Reading a minibinder interface on a Devosia AraC effector-binding domain

The target, from a Devosia AraC effector-binding domain-containing protein: MLSTPEIVTRPDQPFAAIRVSLDRGEIPSKAPPLIGEVAGWLAAQGAAPVGAPFFSYLAMPEDGPMVMEVGFPTATLLAGDSRVRTGTIPAGRFATLIHTGPYDGLYQANVALGEWLGKQGIPHPMPEDASGEYDAALLEIYATDPANEPDPQKWETEVAFRLGR

The starting minibinder, 74 residues long: SRKEARKVLRKLIKALPPKDREAAEKIIEEIENSDDSDEQKALRLKNILDVYFHFHGGPYSEALKVYRKALEED

The two are predicted to dock like this:
């Protein structure tokens, strides 16, 4: 089930994340465990996330792996290390919708948001490089923790595309 | 040309896994049958190709190059 898409303005959002390069087929098995790794790292810092974990897609080369980050929003910008990067998702306008259901519906959720943007006369944002810049960020925000909700039909996941200021 | 770009797109949609193909064909048909201007249809199709490139990679990057070139020539 998909909510009605909308464009919303969001403030700067500090985060902590692990950056990885993964083939598209590797993402379902290799990206989710990084959520727990970042959560553990935050706990070791004496910090806690301020919201749901996210995947961000930072580079999509024609051939080769995607560059992405798996992380959590934080209250303040923390000091990172060689494994966990910290940064800020810049304030701006985001096109967003909520998918309710199992994760195999996220493909069509992304298609629906891109199509809706097209109807608005707005180009789909495309990440330009893997520098960690979030100007054209493509995000999946996992609002429901599966450990706390055994029914996959109730899982909520936000798809969000940063459009800029 | 736009006709060649549309042929490339439809060929790529047919190469999708069966579970995804029907949904993609419906979206493309809705765009092509809409009352939108040619420019608006092109933007909508490009947005869909960008999503497919996000999830499937390489074959769709070639379709995007052909599609963008065809639009610039018109």
């Amino acid at each position: 089930m998909l909510s009605t898409p909308e464009i919303v303005t969001r403030p700067d959002q500090p985060f902590a994340a692990i950056r990885v390069s993964l083939d598209r087929g590797e993402i379902p098995s290799k990206a989710p465990p990084l959520i727990g790794e970042v959560a553990g790292w935050l706990a070791a810092q004496g910090a806690a996330p301020v919201g749901a974990p996210f995947f961000s897609y930072l580079a999509m080369p024609e051939d080769g792996p995607m560059v992405m980050e798996v992380g959590f929003p934080t209250a303040t910008l923390l000091a990172g290390d060689s494994r966990v990067r910290t940064g800020t998702i810049p304030a701006g306008r985001f096109a967003t919708l909520i998918h309710t259901g199992p994760y195999d519906g996220l493909y069509q959720a992304n298609v629906a948001l891109g199509e809706w943007l097209g109807k608005q006369g707005i180009p789909h944002p495309m990440p330009e490089d893997a520098s960690g810049e979030y100007d054209a960020a493509l995000l999946e925000i996992y609002a429901t923790d599966p450990a706390n909700e055994p029914d996959p039909q109730k899982w909520e996941t936000e798809v969000a595309f940063r459009l800029g200021r | 040309s736009r006709k060649e770009a549309r042929k490339v797109l439809r060929k790529l949609i047919k190469a999708l896994p069966p579970k995804d193909r029907e949904a993609a064909e419906k979206i493309i048909e809705e765009i092509e049958n809409s009352d939108d201007s040619d420019e608006q249809k092109a933007l909508r199709l490009k947005n869909i190709l960008d999503v497919y490139f996000h999830f499937h990679g390489g074959p769709y990057s070639e379709a995007l190059k052909v599609y963008r070139k065809a639009l610039e020539e018109d």

The site includes a target helix carrying Tyr107, Gln108, Asn110, Val111 and Glu115, followed by a loop with His124 and Met126. Nearby lie the target's Arg24, its Met60 to Glu62 loop, and strand residues such as Tyr57 and Glu140. The binder meets this surface mainly through its third helix.

Every structure and binding effect here is computed, and none is measured. Each candidate makes two changes to the current lead, initially the starting binder, so explanations are inferences.

Q: What happens with Leu16Ile in a binder loop and His56Asn in helix 3?

A: Predicted binding is reduced. Asn56 keeps the hydrogen bond to target Tyr107 but loses the packing of the histidine ring, while Ile16 gives up leucine's faint contact with that tyrosine. Poorer coverage of Tyr107 may be the cost.

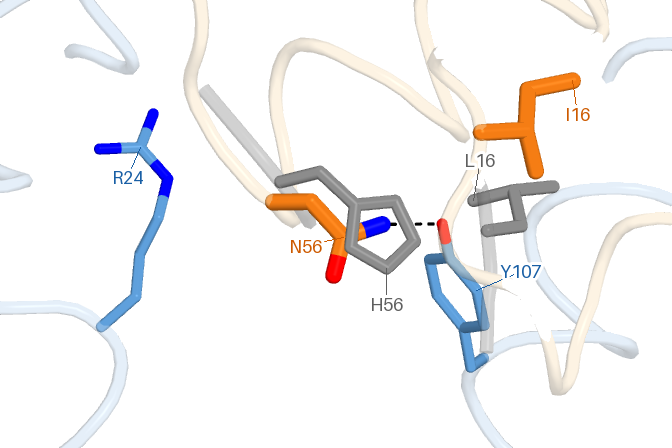
His56Asn and Leu16Ile near target Arg24 and Tyr107, with old side chains gray, new ones orange and target residues blue. Each close-up shows one of several predicted models, with close polar atoms joined by dashes; the description keeps to bonds found in a majority of the models.

Q: How do Val51Ile and His54Leu, both in helix 3, fare?

A: Computed binding goes down. Ile51 keeps valine's contacts with target Asn110 and Val111 and adds His124 and Phe161. Leu54 trades target Tyr57 and Met66 for Met126. Binder Phe53 loses its backbone hydrogen bond to target Arg24, suggesting that the helix sits differently.

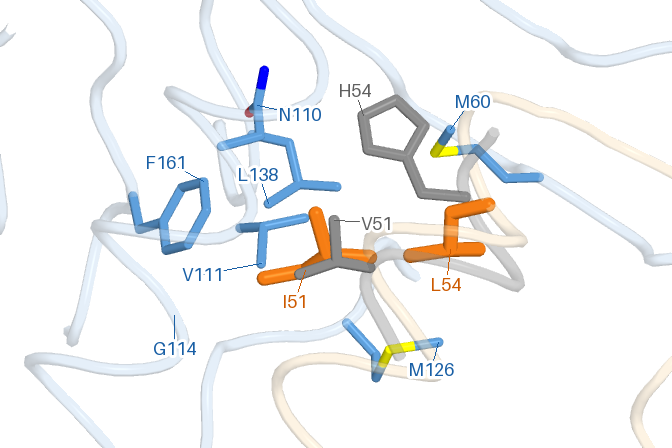
His54Leu and Val51Ile among target Met60, Asn110, Val111, Met126 and Phe161.

Q: What about Glu30Gln in helix 2 with Asp50Arg in helix 3?

A: The predicted effect is strongly negative. Gln30 removes a like charge near target Glu115, and Arg50 adds a salt bridge to target Glu128. Both look helpful, but binder Phe53 loses its hold on target Arg24, Met60 and Glu62, which may outweigh them.

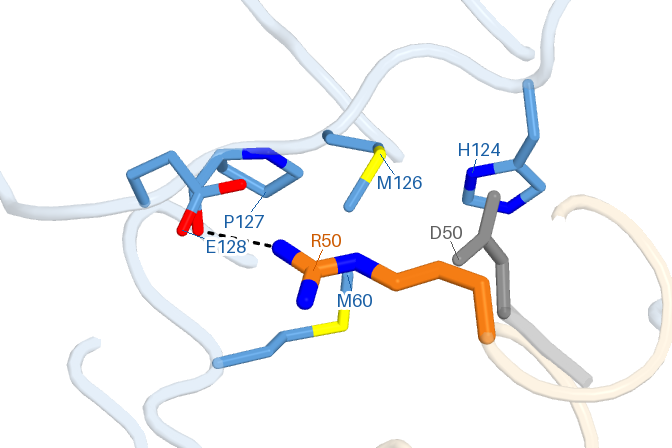
Asp50Arg beside target His124, Met126 and Glu128.

Q: What follows from Leu16Arg and Asp50Glu?

A: This candidate is less likely to bind, by the model. The longer acid still rests against target His124 but leaves Met126, and Arg16 finds no lasting partner. Binder His56 also separates from target Tyr107. Either change could be responsible.

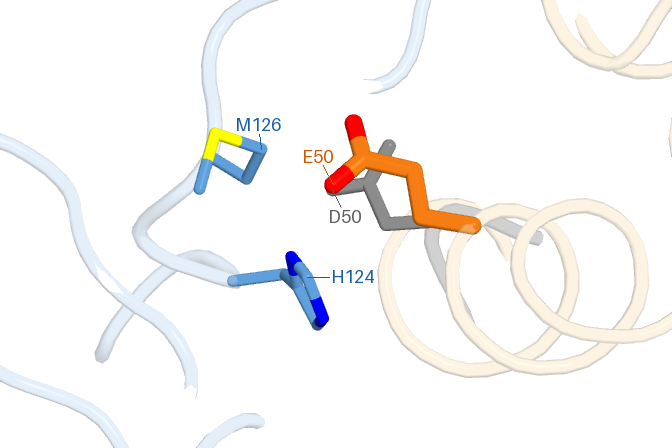
Asp50Glu with target His124 and Met126.

Q: How does helix 3 respond to Phe53Tyr and Phe55Lys?

A: Predicted binding is improved, and this candidate becomes the current lead. Tyr53 retains the ring's packing against target Met60, Glu62 and Met126 and, now carrying a hydroxyl, hydrogen bonds to the backbone of Met60 and Glu62. Lys55 leaves target Asn110 but still lies along Tyr107, and its charged tip pairs with Glu140. Both add polar interactions while keeping much of the packing, so either may contribute.

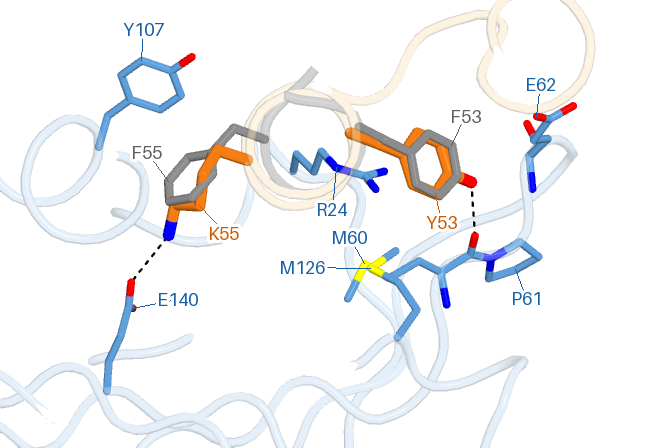
Phe53Tyr and Phe55Lys with target Met60, Glu62, Tyr107, Met126 and Glu140.

Q: What do Ala23Phe in helix 2 and Lys65Arg in helix 4 do?

A: Computed binding goes up, and both changes join the current lead. Alanine only grazes target Gln108, whereas the phenyl ring covers Gln108 and the hydrophobic Val111. Neither residue at binder position 65 holds a steady contact, so the ring is the likelier cause, though it is not tested alone.

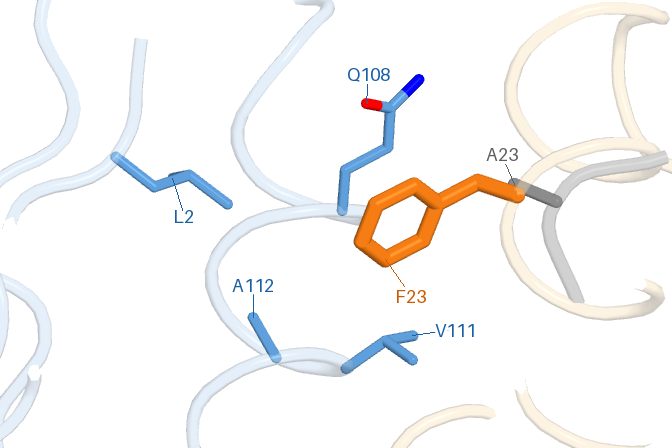
Ala23Phe near target Leu2, Gln108, Val111 and Ala112.

Q: And His54Ile with Ser61Lys in helix 4?

A: Predicted binding is essentially unchanged, so the current lead stays. Ile54 keeps the backbone bond to target Arg24 and the packing with Met60 and Leu138, exchanging Tyr57 for Met126. Lys61 replaces serine's side-chain hydrogen bond to target Glu62 with packing. These may be even trades.

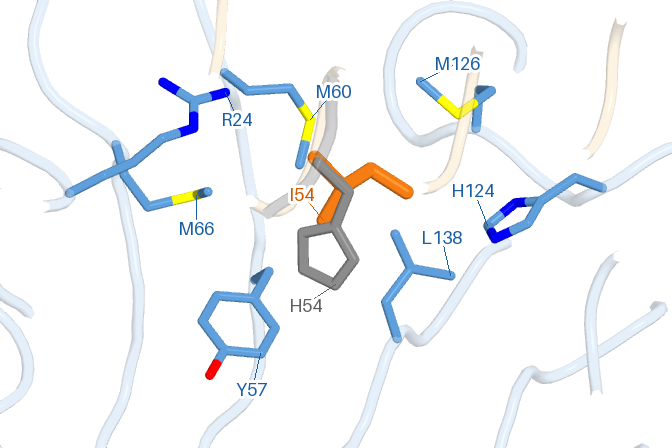
His54Ile among target Arg24, Tyr57, Met60, Met126 and Leu138.

Q: What if Ser61Lys comes with Leu64Phe, also in helix 4?

A: Computed binding goes down sharply. Lys61 touches target Glu62 without serine's hydrogen bonds, and binder position 64 has no stable target contact before or after. Since the previous candidate tolerates Lys61, the bulkier Phe64 or the combination may disturb how helix 4 sits.

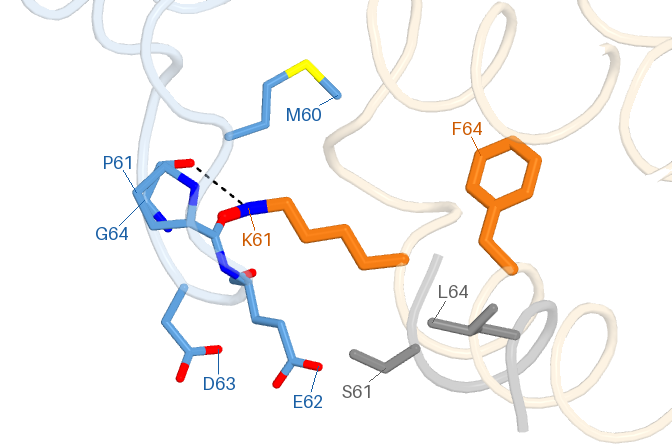
Ser61Lys and Leu64Phe near target Met60 to Gly64, with the old binder laid onto the new pose.

Q: Where do Phe23Leu and Tyr53Arg take the design?

A: The predicted effect is negative. Leu23 still meets target Gln108 and Val111, with a smaller side chain. Arg53 gains a salt bridge to target Glu128 but loses packing with Met60 and hydrogen bonds to the backbone of Pro61 and Glu62. Tyrosine may simply fit that loop better.

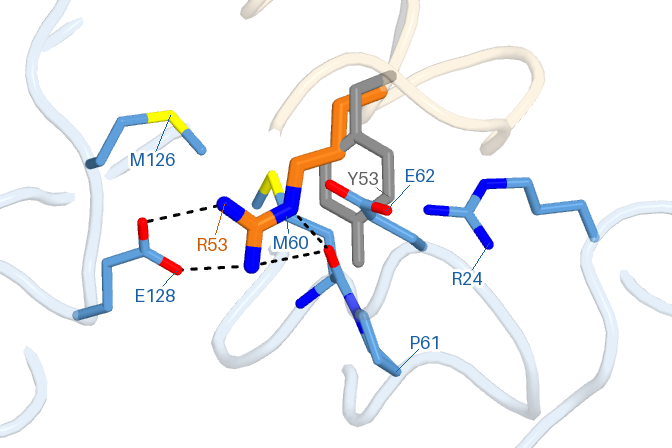
Tyr53Arg with target Met60, Pro61, Glu62 and Glu128.

Q: What is the effect of Lys55His and His56Tyr?

A: Predicted binding stays about level, and neither change is kept. Both positions remain against target Tyr107. His55 loses the salt bridge to target Glu140 and picks up Asn110, so that bridge appears replaceable in this pairing.

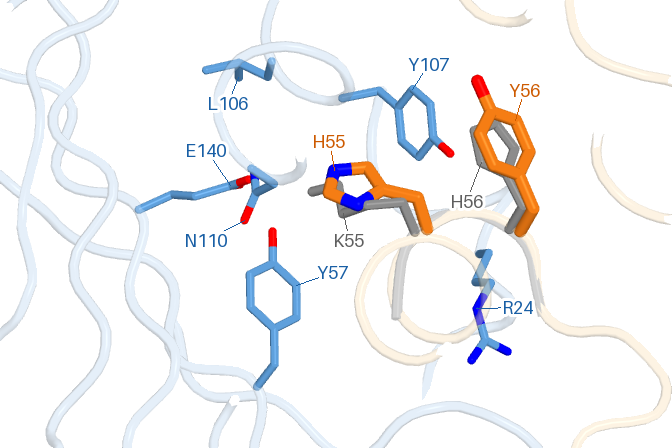
Lys55His and His56Tyr around target Tyr107, Asn110 and Glu140.

Q: How does Val51Ile do alongside Tyr60Glu in helix 4?

A: The candidate is much less likely to bind, by the model. Ile51 leaves target Tyr107 and reaches Gly114 and His124. Binder Tyr60 lies against target Glu62 and Met126 and bonds to Glu62 through its backbone; glutamate does neither, perhaps because the acids repel. Binder Ser61 also loses its bonds to target Glu62.

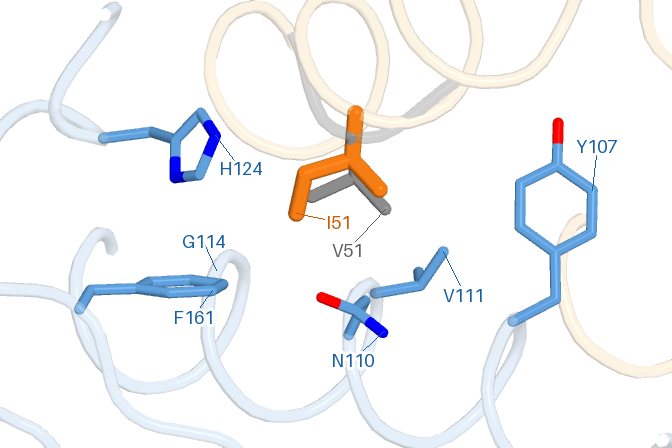
Val51Ile among target Tyr107, Asn110, Val111, Gly114 and His124.

Q: What comes of Gly57Ala, in the loop after helix 3, with Tyr60Ala?

A: Predicted binding is reduced. Ala57 loses glycine's glancing contact with target Arg24, and Ala60 loses the ring's contacts with target Glu62 and Met126. Backbone hydrogen bonds from binder His54 and Ser61 disappear too, so this stretch may have shifted.

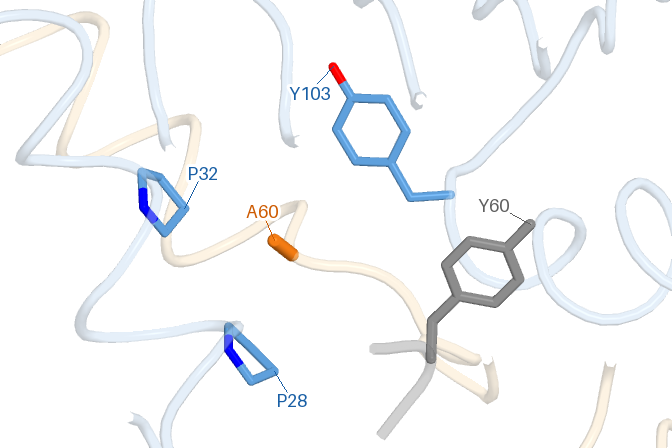
Tyr60Ala with target Pro28, Pro32 and Tyr103, the old binder overlaid on the new pose.

Q: How about Ile27Met in helix 2 with Val51Gly?

A: Computed binding goes down steeply. Met27 adds target Val111 to the existing Glu115 contact, but Gly51 surrenders valine's packing against target Tyr107, Asn110 and Val111. Glycine probably leaves a gap in the interface, and it also tends to destabilize helices.

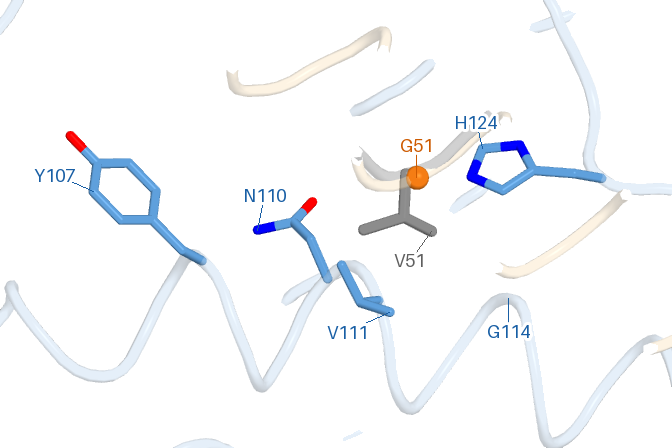
Val51Gly facing target Tyr107, Asn110, Val111 and His124.

Q: What results from Phe23Trp and Tyr53Phe?

A: Predicted binding is greatly reduced. Trp23 keeps target Gln108 and Val111 and extends to Ala112. Phe53 retains only its backbone bond to target Arg24, losing the hydrogen bonds and packing at the Met60 to Glu62 loop, along with Met126. This points to the hydroxyl, although tryptophan's bulk may share the blame.

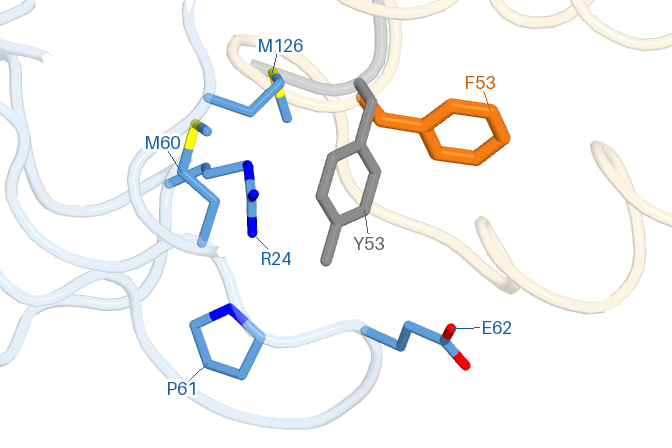
Tyr53Phe beside target Arg24, Met60, Pro61, Glu62 and Met126.

Q: What do Arg44Tyr and Val51Trp do in helix 3?

A: The predicted effect is strongly negative. The binder cannot be placed reliably, so its new contacts are unknown. In the current lead, Arg44 forms a salt bridge with target Glu115 and Val51 sits against the target helix. Tyrosine cannot make that bridge, and tryptophan may be too large for valine's space.

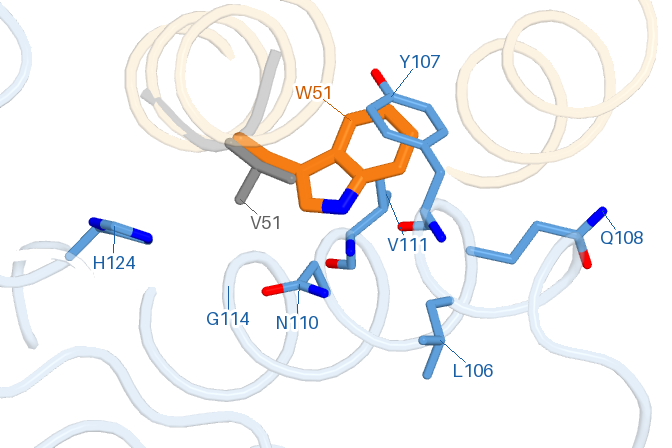
Val51Trp laid onto the earlier pose, near target Tyr107, Asn110, Val111 and His124.

Q: How do Tyr52Ala in helix 3 and Tyr60Leu perform?

A: Binding is less likely, by the model. Binder position 52 only brushes target Tyr107 with either side chain. Leu60, although hydrophobic, does not keep tyrosine's contacts with target Glu62 and Met126. Binder Asp20 also loses its hydrogen bond to target Gln108.

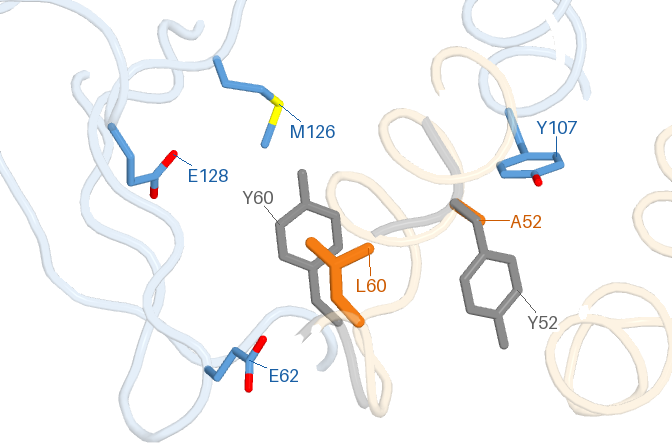
Tyr60Leu and Tyr52Ala with target Glu62, Tyr107, Met126 and Glu128.

Q: And Ile48Leu in helix 3 with Tyr60Asn?

A: The predicted effect is roughly neutral, and the current lead stands. Leu48 swaps packing against target Glu115 for marginal contact with Val111 and Glu115, while Asn60 hardly reaches target Glu62. The contacts do not explain why these losses are tolerated.

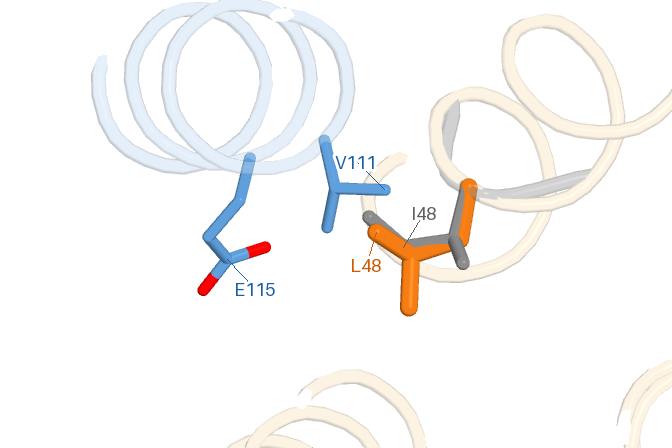
Ile48Leu near target Val111 and Glu115.

Q: What happens when Ile31Thr in helix 2 accompanies Tyr60Phe?

A: Computed binding goes down by a wide margin. Thr31 loses isoleucine's packing against target Glu115. Phe60 keeps a ring but no lasting target contact, and binder Ser61 lets go of target Glu62. Loosening two separate parts of the interface may account for the drop.

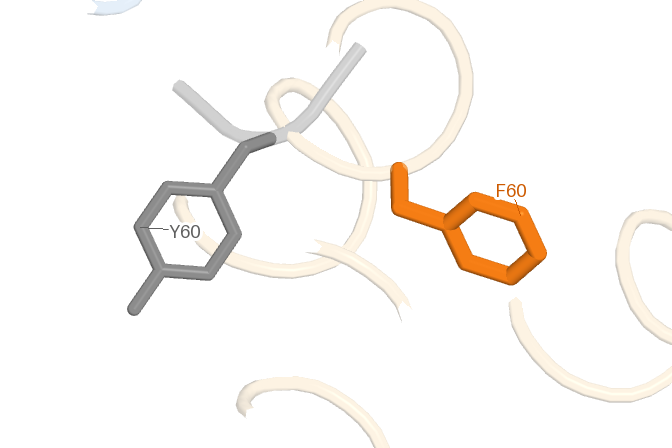
Tyr60Phe, with the old binder laid onto the new pose and no target residue close enough to draw.

Q: What about Pro59Ile, in the loop before helix 4, with Tyr60Glu?

A: Predicted binding is reduced. Unlike proline, isoleucine has a backbone NH, and Ile59 gains a main-chain hydrogen bond with target Glu62. However, Glu60 scarcely meets that residue and binder Ser61 loses its bonds to it, apparently a poor exchange.

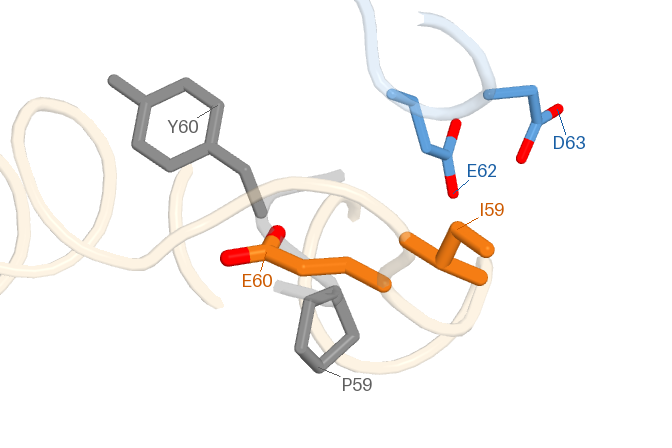
Tyr60Glu and Pro59Ile near target Glu62 and Asp63, with the old binder overlaid on the new pose.

The best design overall carries Ala23Phe, Phe53Tyr, Phe55Lys and Lys65Arg. Its predicted binding is improved over the start, and its interface is modelled with confidence.

The final sequence: SRKEARKVLRKLIKALPPKDREFAEKIIEEIENSDDSDEQKALRLKNILDVYYHKHGGPYSEALRVYRKALEED

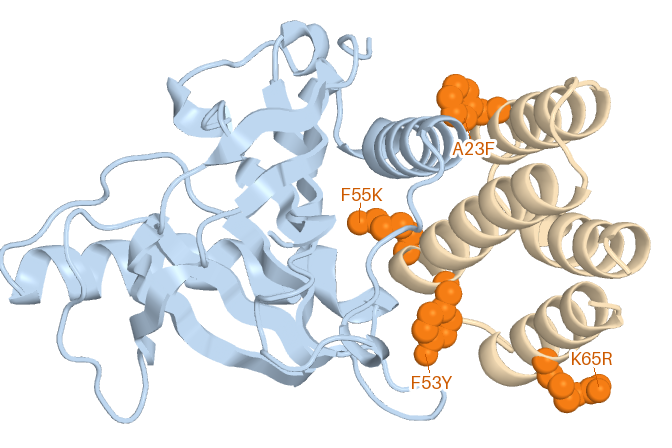
The final complex, with the target pale blue, the binder pale orange and side chains that differ from the start as orange spheres.

The predictions favor a binder anchored by helix 3. There, Arg44 pairs with target Glu115, Asn47 hydrogen bonds to the target backbone, and the short acid Asp50 rests against target His124 and Met126. Binder position 51 appears to need a compact hydrophobic side chain, valine, and position 53 a tyrosine that both packs against and hydrogen bonds to the target's Met60 to Glu62 loop. Binder positions 54 to 56 allow more variety, with the tolerated pairs keeping contact with target Met60 and Tyr107.

On the flanks, the predictions favor Phe23 over target Gln108 and Val111, and Tyr60 with Ser61 beside target Glu62, although one candidate with Asn60 and one with Lys61 hold level. They disfavor candidates that enlarge or remove the side chain at binder position 51, lengthen the one at 50, or replace Tyr53, even when a salt bridge to target Glu128 appears in return. Because the changes come in pairs, each single-position preference remains an inference.